Designing a minibinder against an FCD domain-containing protein from Streptomycetaceae

Target sequence: MRATLESAAAKLAAERRTEKDLKQLDALLLRREEAWESGEAESFVTADATFHLAVVGASHNEVMTAMYADLGELLRDALRADVGAELTPGAHMDHTRLVDAIRTGDTEAAAREAASYPFQCRPGRPGIGIG

Starting binder: MARLRRLMKETRKLIKEVREEDPEKLRKSFEAYLKELEFISDDEAEIKEAELNLEVIISFLREIKEAKDNN

The two are predicted to dock like this:
């Protein structure tokens, strides 16, 4: 469900992204990594959500962007539940492949990478995950 | 245009079937978008974009419905 939205948006992002979008995505990847290294779960949840919203924004599709933003608190709540009291290694998925696919315009790789992140939050209970 | 109208009908049906109090804001946003599409131009690019948007919305709504049906 979220994977469907993020996959569709990532595919469009690979086609429609600007150089400004790429600079933003690179900066947000760095912020996301800094938040992970800080050990602060809320900082990571916020940075992760901000990164994924920027990916959807690079699609330049207002409907998908609004839809993803409206899901925002639900997605953050789901990530908080998966992260819990500690930052688990599963929550720290490498997102550079997604940005690389968008940068190179590889629409199928971008869709594939975007779909892979939500399913690694918790075994046995696949569903809504952030990132 | 005919394909867009079919997607709009499917979206309306799914909105009614998944009538979920949470997330009510998202349901209202989908209904507002459908009203907007009633006045869409015959521009091929606009129609294609609307079709893509509705396909994503339909997939989302179907997953919500399936999750509720399994509970």
């Amino acid at each position: 469900m979220r994977a469907t939205l993020e996959s569709a948006a990532a595919k469009l992002a690979a086609e429609r992204r600007t150089e400004k979008d790429l600079k933003q995505l690179d900066a947000l990847l760095l912020r996301r990594e800094e938040a992970w290294e800080s050990g602060e779960a809320e900082s990571f949840v916020t940075a992760d959500a901000t990164f994924h919203l920027a990916v959807v924004g690079a699609s330049h599709n207002e409907v998908m962007t609004a839809m993803y933003a409206d899901l925002g608190e639900l997605l953050r709540d789901a990530l908080r539940a998966d992260v819990g009291a500690e930052l688990t290694p599963g929550a720290h998925m490498d997102h550079t492949r997604l940005v690389d696919a968008i940068r190179t315009g590889d629409t199928e790789a971008a869709a594939r990478e975007a779909a892979s992140y939500p399913f690694q939050c918790r075994p046995g209970r696949p569903g809504i995950g952030i990132g | 245009m005919a394909r867009l109208r079919r997607l709009m009908k499917e979206t309306r049906k799914l909105i009614k079937e998944v009538r979920e109090e949470d997330p009510e804001k998202l349901r209202k946003s989908f209904e507002a978008y459908l009203k907007e599409l009633e006045f869409i131009s015959d521009d091929e690019a606009e129609i294609k974009e609307a079709e893509l948007n509705l396909e994503v919305i339909i997939s989302f709504l179907r997953e919500i419905k399936e999750a509720k049906d399994n509970n």

Every structure and binding outcome here is a computed prediction; nothing has been measured.

1. If we introduce F to Y at position 30, E to T at position 49 and L to K at position 52, should we expect a better binder? No, expect a large decline. In the starting design, F30 rests on the target's M67, E49 forms a salt bridge with its R16 and a hydrogen bond with its N61, and L52 lies against its L12 and M64. The candidate cannot be placed reliably. Losing a charge pair while pushing lysine into a hydrophobic patch is a plausible cause.

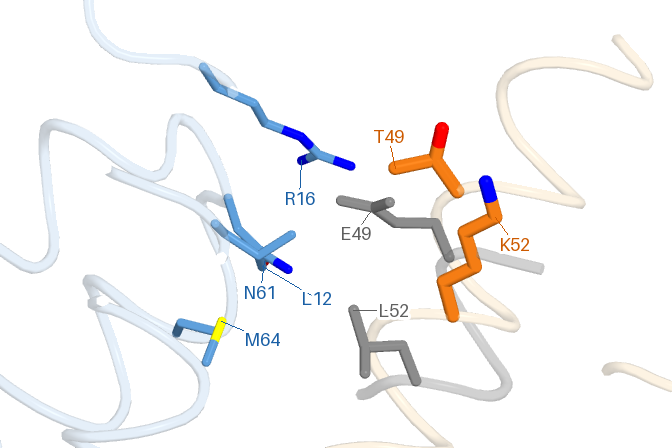
L to K at position 52 and E to T at position 49 near the target's L12, R16, N61 and M64, with old side chains gray, new ones orange and target residues blue. Throughout, dashed lines are the polar contacts of just the one model drawn; the text follows the consensus of the predictions, so the two can differ.

2. Could you say whether P to S at position 23, with F to W at position 60, favors binding? The prediction is neutral, so the starting design remains the current lead. The loop residue P23 only grazes the target's L74, and serine makes no lasting contact. F60 meets the target's M67 and L71, while tryptophan meets M1, L5 and L71, apparently trading one hydrophobic fit for another.

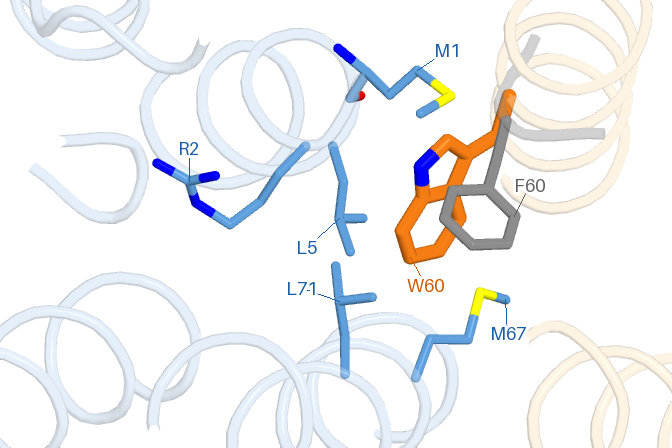
F to W at position 60, with the target's M1, L5, M67 and L71.

3. Should we expect N to D at position 53 and F to M at position 60 to boost binding? No, a decline is predicted. N53 hydrogen-bonds to the target's N61 and sits against its V63. Aspartate has a similar shape but adds a charge and cannot donate a hydrogen bond, while methionine removes the ring at 60. No dependable pose emerges, and either mutation could be responsible.

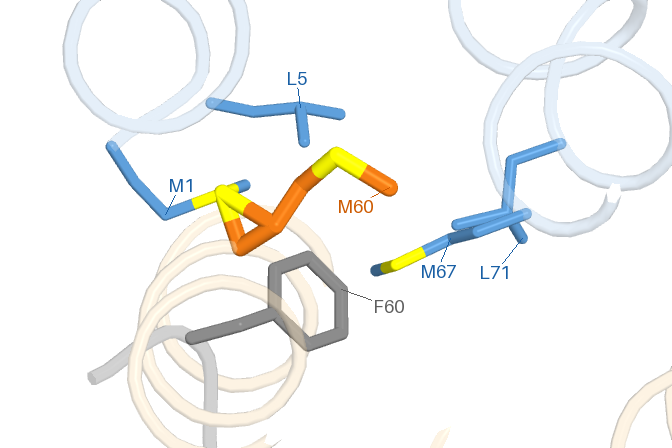
F to M at position 60, with the target's M1, L5, M67 and L71.

4. How would you classify L to V at position 26, E to M at position 49 and E to K at position 63? Together they are predicted to reduce affinity, and the binding pose becomes uncertain. Valine may be too short to replace L26 against the target's M67, D70 and L71. Methionine cannot pair with the target's R16, and lysine reverses the charge beside its M1.

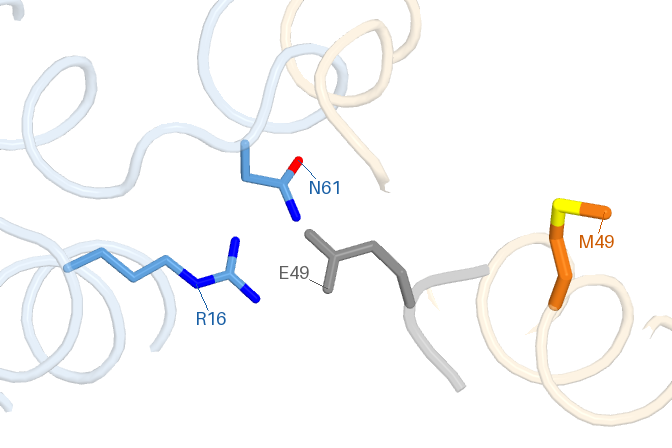
E to M at position 49, overlaid on the earlier pose near the target's R16 and N61.

5. Do P to A at position 23, Y to D at position 33 and E to Y at position 49 give better affinity than the current lead has? No, predicted affinity is poorer, with no trustworthy pose. Y33 covers the target's V63, a job ill suited to a small, charged aspartate. Tyrosine at 49 also forfeits the salt bridge, which probably matters more than the faint contact of P23.

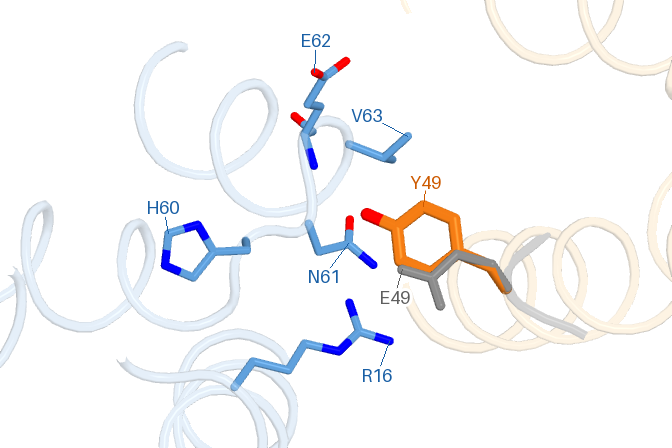
E to Y at position 49, overlaid on the earlier pose near the target's R16, N61 and V63.

6. Suppose we introduce F to W at position 30, F to I at position 60 and I to M at position 64: should the binder improve? Yes, improvement is expected, and this candidate becomes the current lead. Position 60 shifts from the target's M67 and L71 to its M1 and T4, and the binder's new M64 reaches M1, where isoleucine had no lasting contact. W30 only brushes the target's M67 and L71. The binder's R27 gains contact with D70, while L26 loses L71. Better coverage of the target's first residues may explain the gain, though no mutation is tested alone.

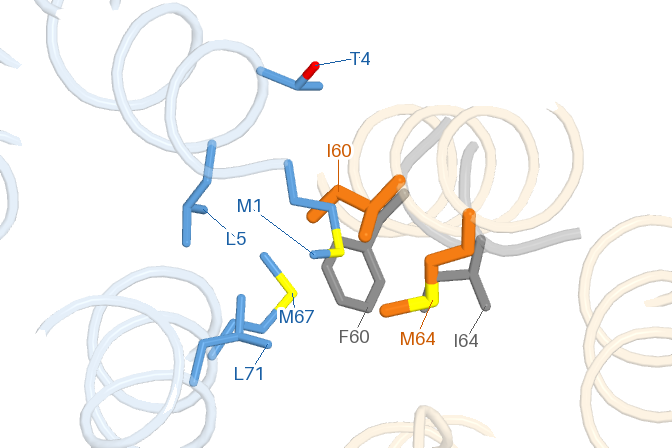
F to I at position 60 and I to M at position 64, with the target's M1, T4, M67 and L71.

7. Would you call D to I at position 22, E to V at position 46 and D to E at position 69 favorable? Yes, the prediction is strongly favorable, and all three are carried forward. None of these positions holds a steady contact before or after, although the binder's K25 takes over from R27 against the target's D70. The contacts do not explain so large a gain; an effect on the binder's own fold or charge is possible.

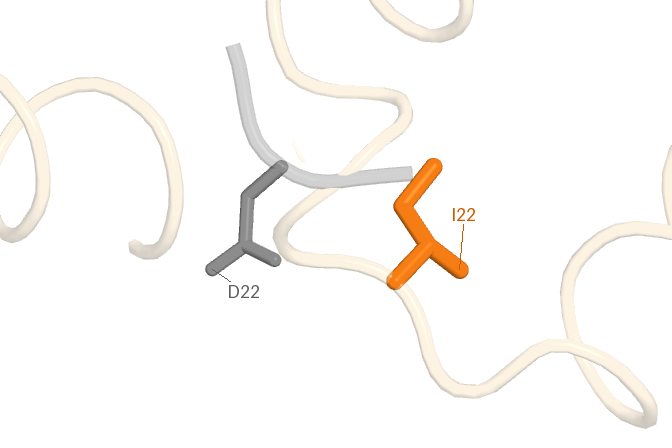
D to I at position 22, with the old binder overlaid on the new pose and no target residue close enough to draw.

8. Is a boost likely from K to Y at position 25 and N to L at position 53? No, expect a steep decline. K25 forms a salt bridge with the target's D70, which tyrosine cannot keep. Leucine might suit the target's V63, but its side chain cannot hydrogen-bond to N61. Removing both polar links may be why no reliable pose is found.

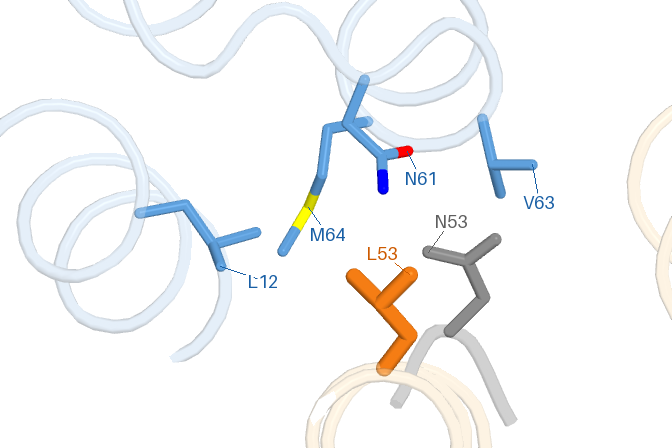
N to L at position 53, with the target's L12, N61, V63 and M64.

9. Do I to H at position 60, E to M at position 63 and M to I at position 64 enhance affinity, reduce it or leave it alone? They are predicted to reduce it. Position 60 leaves the target's M1 and T4 for M67, which the binder's I57 no longer touches. Methionine at 63 lies against M1 but lacks the hydrogen bonds that E63 makes to the M1 backbone and T4, and I64 loses contact. The hold on this end of the target seems to loosen.

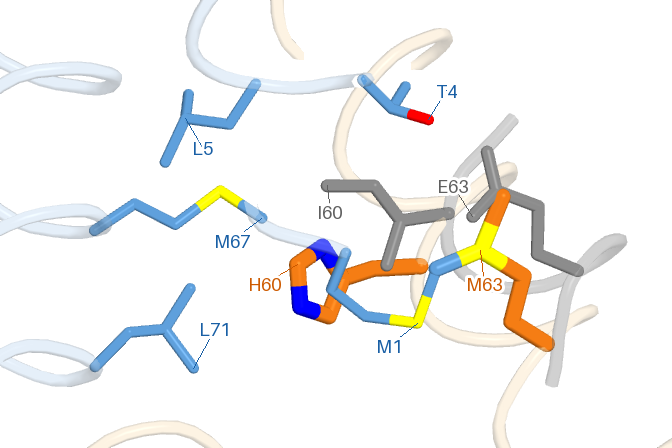
I to H at position 60 and E to M at position 63, with the target's M1, T4 and M67.

10. Do S to R at position 29, E to T at position 49 and I to H at position 60 beat the current lead? No, predicted affinity is much poorer. Arginine replaces serine's hydrogen bond to the target's D70 with a salt bridge and also touches its A66. But T49 hardly reaches the target's R16 and N61, H60 keeps only M1, and the binder's E63 loses its bond to T4. The new charge pair apparently cannot repay these losses.

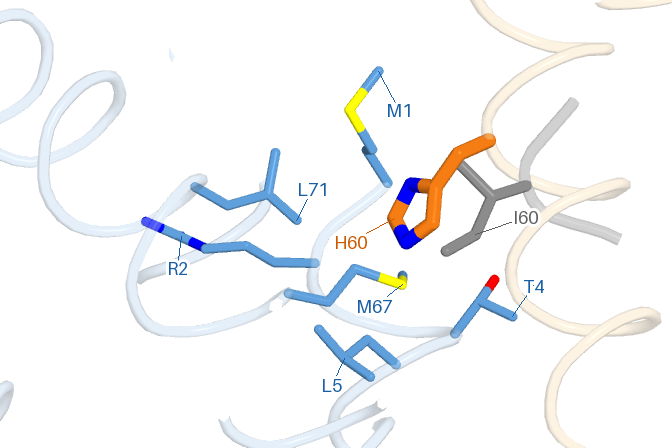
I to H at position 60, with the target's M1, T4, L5 and M67.

11. If we introduce N to L at position 53, E to P at position 63 and M to I at position 64, should we expect improvement? No, expect a large decline, with no credible pose. The mutations remove side chains that hydrogen-bond to the target's N61, M1 and T4, along with a methionine that rests on M1. Proline may also distort the binder's third helix.

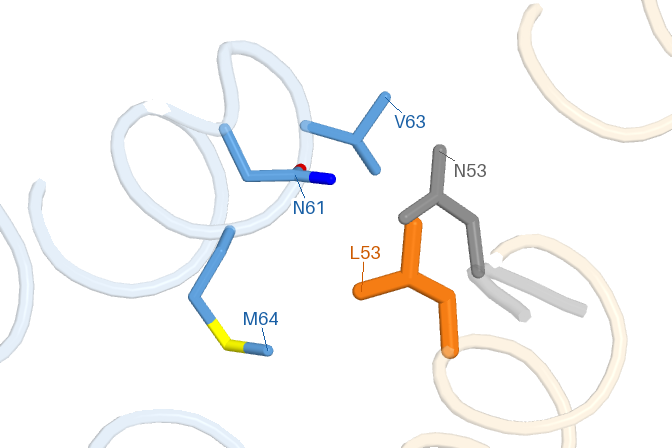
N to L at position 53, with the target's N61, V63 and M64.

12. Could you say whether S to G at position 29 and W to F at position 30 help? Yes, the pair is predicted to be favorable and gives us a new current lead. Glycine gives up the hydrogen bond to the target's D70, and the restored phenylalanine sits on its M67, as tryptophan does in the preceding lead. That bond looks dispensable. The smaller residues may let the helix settle better, but the contacts show no clear cause.

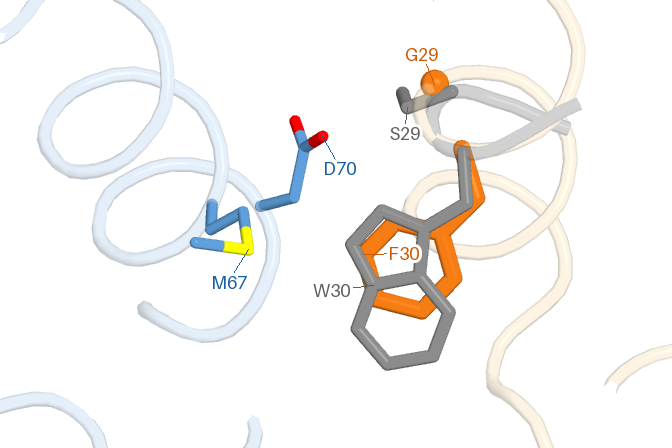
W to F at position 30 and S to G at position 29, with the target's M67 and D70.

13. Should we expect a boost from L to Y at position 26, E to R at position 49 and N to H at position 53? No, a sharp decline is predicted, and the candidate has no dependable pose. Arginine would put a positive charge opposite the target's R16. The bulkier tyrosine and histidine may also fit poorly where L26 meets the target's M67 and L71 and N53 meets its N61 and V63.

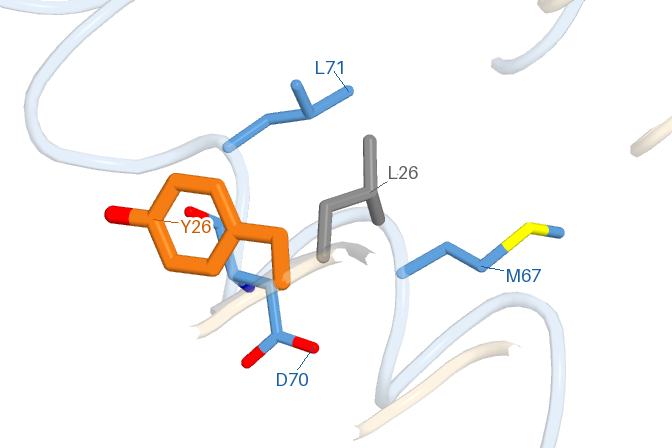
L to Y at position 26, overlaid on the earlier pose near the target's M67, D70 and L71.

14. How would you classify E to D at position 49 with N to D at position 53? It is strongly affinity-reducing in the prediction, and the pose is uncertain. D49 keeps its charge but may be too short to span the target's R16 and N61, while D53 brings a second negative charge beside N61. This site seems to demand both the right reach and the right hydrogen-bonding groups.

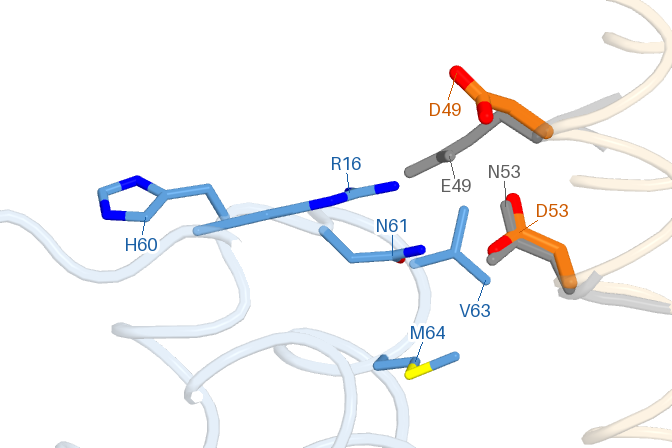
N to D at position 53 and E to D at position 49, overlaid on the earlier pose near the target's R16, N61 and V63.

15. Do L to A at position 52, S to H at position 59 and E to Y at position 63 improve on the current lead's affinity? No, it is predicted to be far poorer. Histidine turns a glancing contact with the target's T4 into a hydrogen bond, and the binder's V56 gains M67. However, A52 loses the target's L12 and scarcely reaches its M64. Y63 touches M1 without glutamate's two hydrogen bonds, and the binder's own M64 loses M1. The losses presumably outweigh the gains.

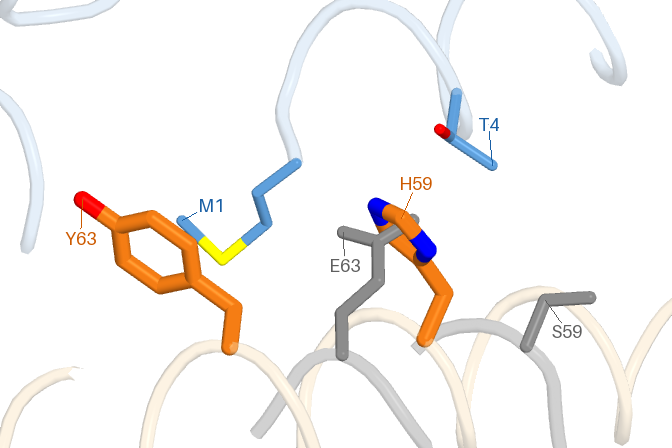
E to Y at position 63 and S to H at position 59, with the target's M1 and T4.

16. If we introduce I to D at position 22, I to F at position 60 and E to D at position 69, should the binder improve? No, expect a large decline from restoring these starting residues. F60 touches more of the target than I60, adding M67 and L71 to M1, and positions 22 and 69 still make no steady contact. The contacts leave this result unexplained, though it agrees with candidate 7 in suggesting that residues outside the interface matter.

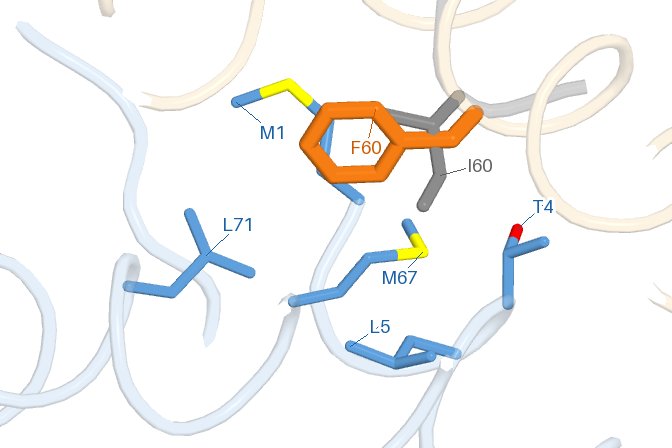
I to F at position 60, with the target's M1, M67 and L71.

17. Would you call L to A at position 26, Y to T at position 33 and N to E at position 53 favorable? No, the prediction is very unfavorable, with no reliable pose. Alanine and threonine probably leave gaps over the target's M67, L71 and V63, while glutamate puts a longer, charged side chain where asparagine bonds to N61.

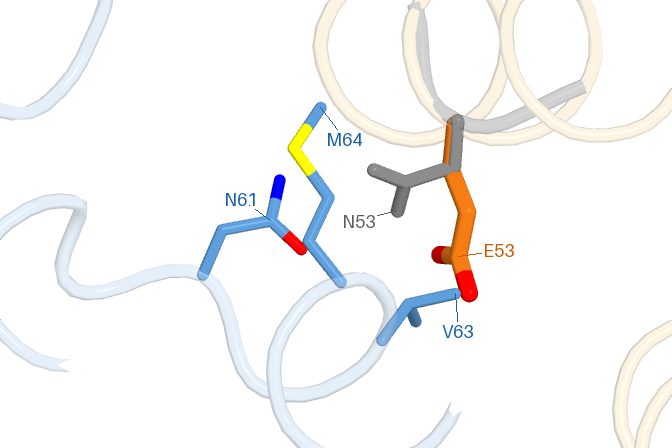
N to E at position 53, overlaid on the earlier pose near the target's N61, V63 and M64.

The best design overall is candidate 12, predicted to bind far better than the start and with a confidently modelled interface. It carries the new residues I22, G29, V46, I60, M64 and E69.

Final binder: MARLRRLMKETRKLIKEVREEIPEKLRKGFEAYLKELEFISDDEAVIKEAELNLEVIISILREMKEAKENN

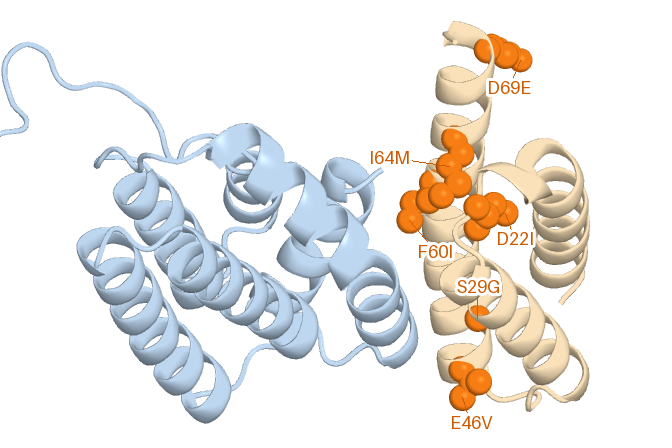
The final complex, with the target pale blue, the binder pale orange and side chains that differ from the start as orange spheres.

What does this target want from a binder? The predictions favor hydrophobic coverage of its helices: the binder's L26, F30 and I57 on the target's M67, with L26 also reaching L71; Y33 on its V63; and L52 and V56 on its M64, extending to L12 and L5 respectively. Beside this patch they favor glutamate at 49, for the target's R16 and N61, and asparagine at 53, for its N61 and V63. Every candidate that changes either fares worse, though always with other mutations present.

At the edges, the predictions favor the binder's I60 and M64 against the target's M1, E63 hydrogen-bonded to the M1 backbone and T4, and K25 beside D70. They also favor keeping I22, V46 and E69 as a set, despite their lack of direct contact. They argue against shrinking or charging the side chains that cover the hydrophobic patch, placing proline in the third helix, or giving up the polar links at 49, 53 and 63 for a new contact elsewhere.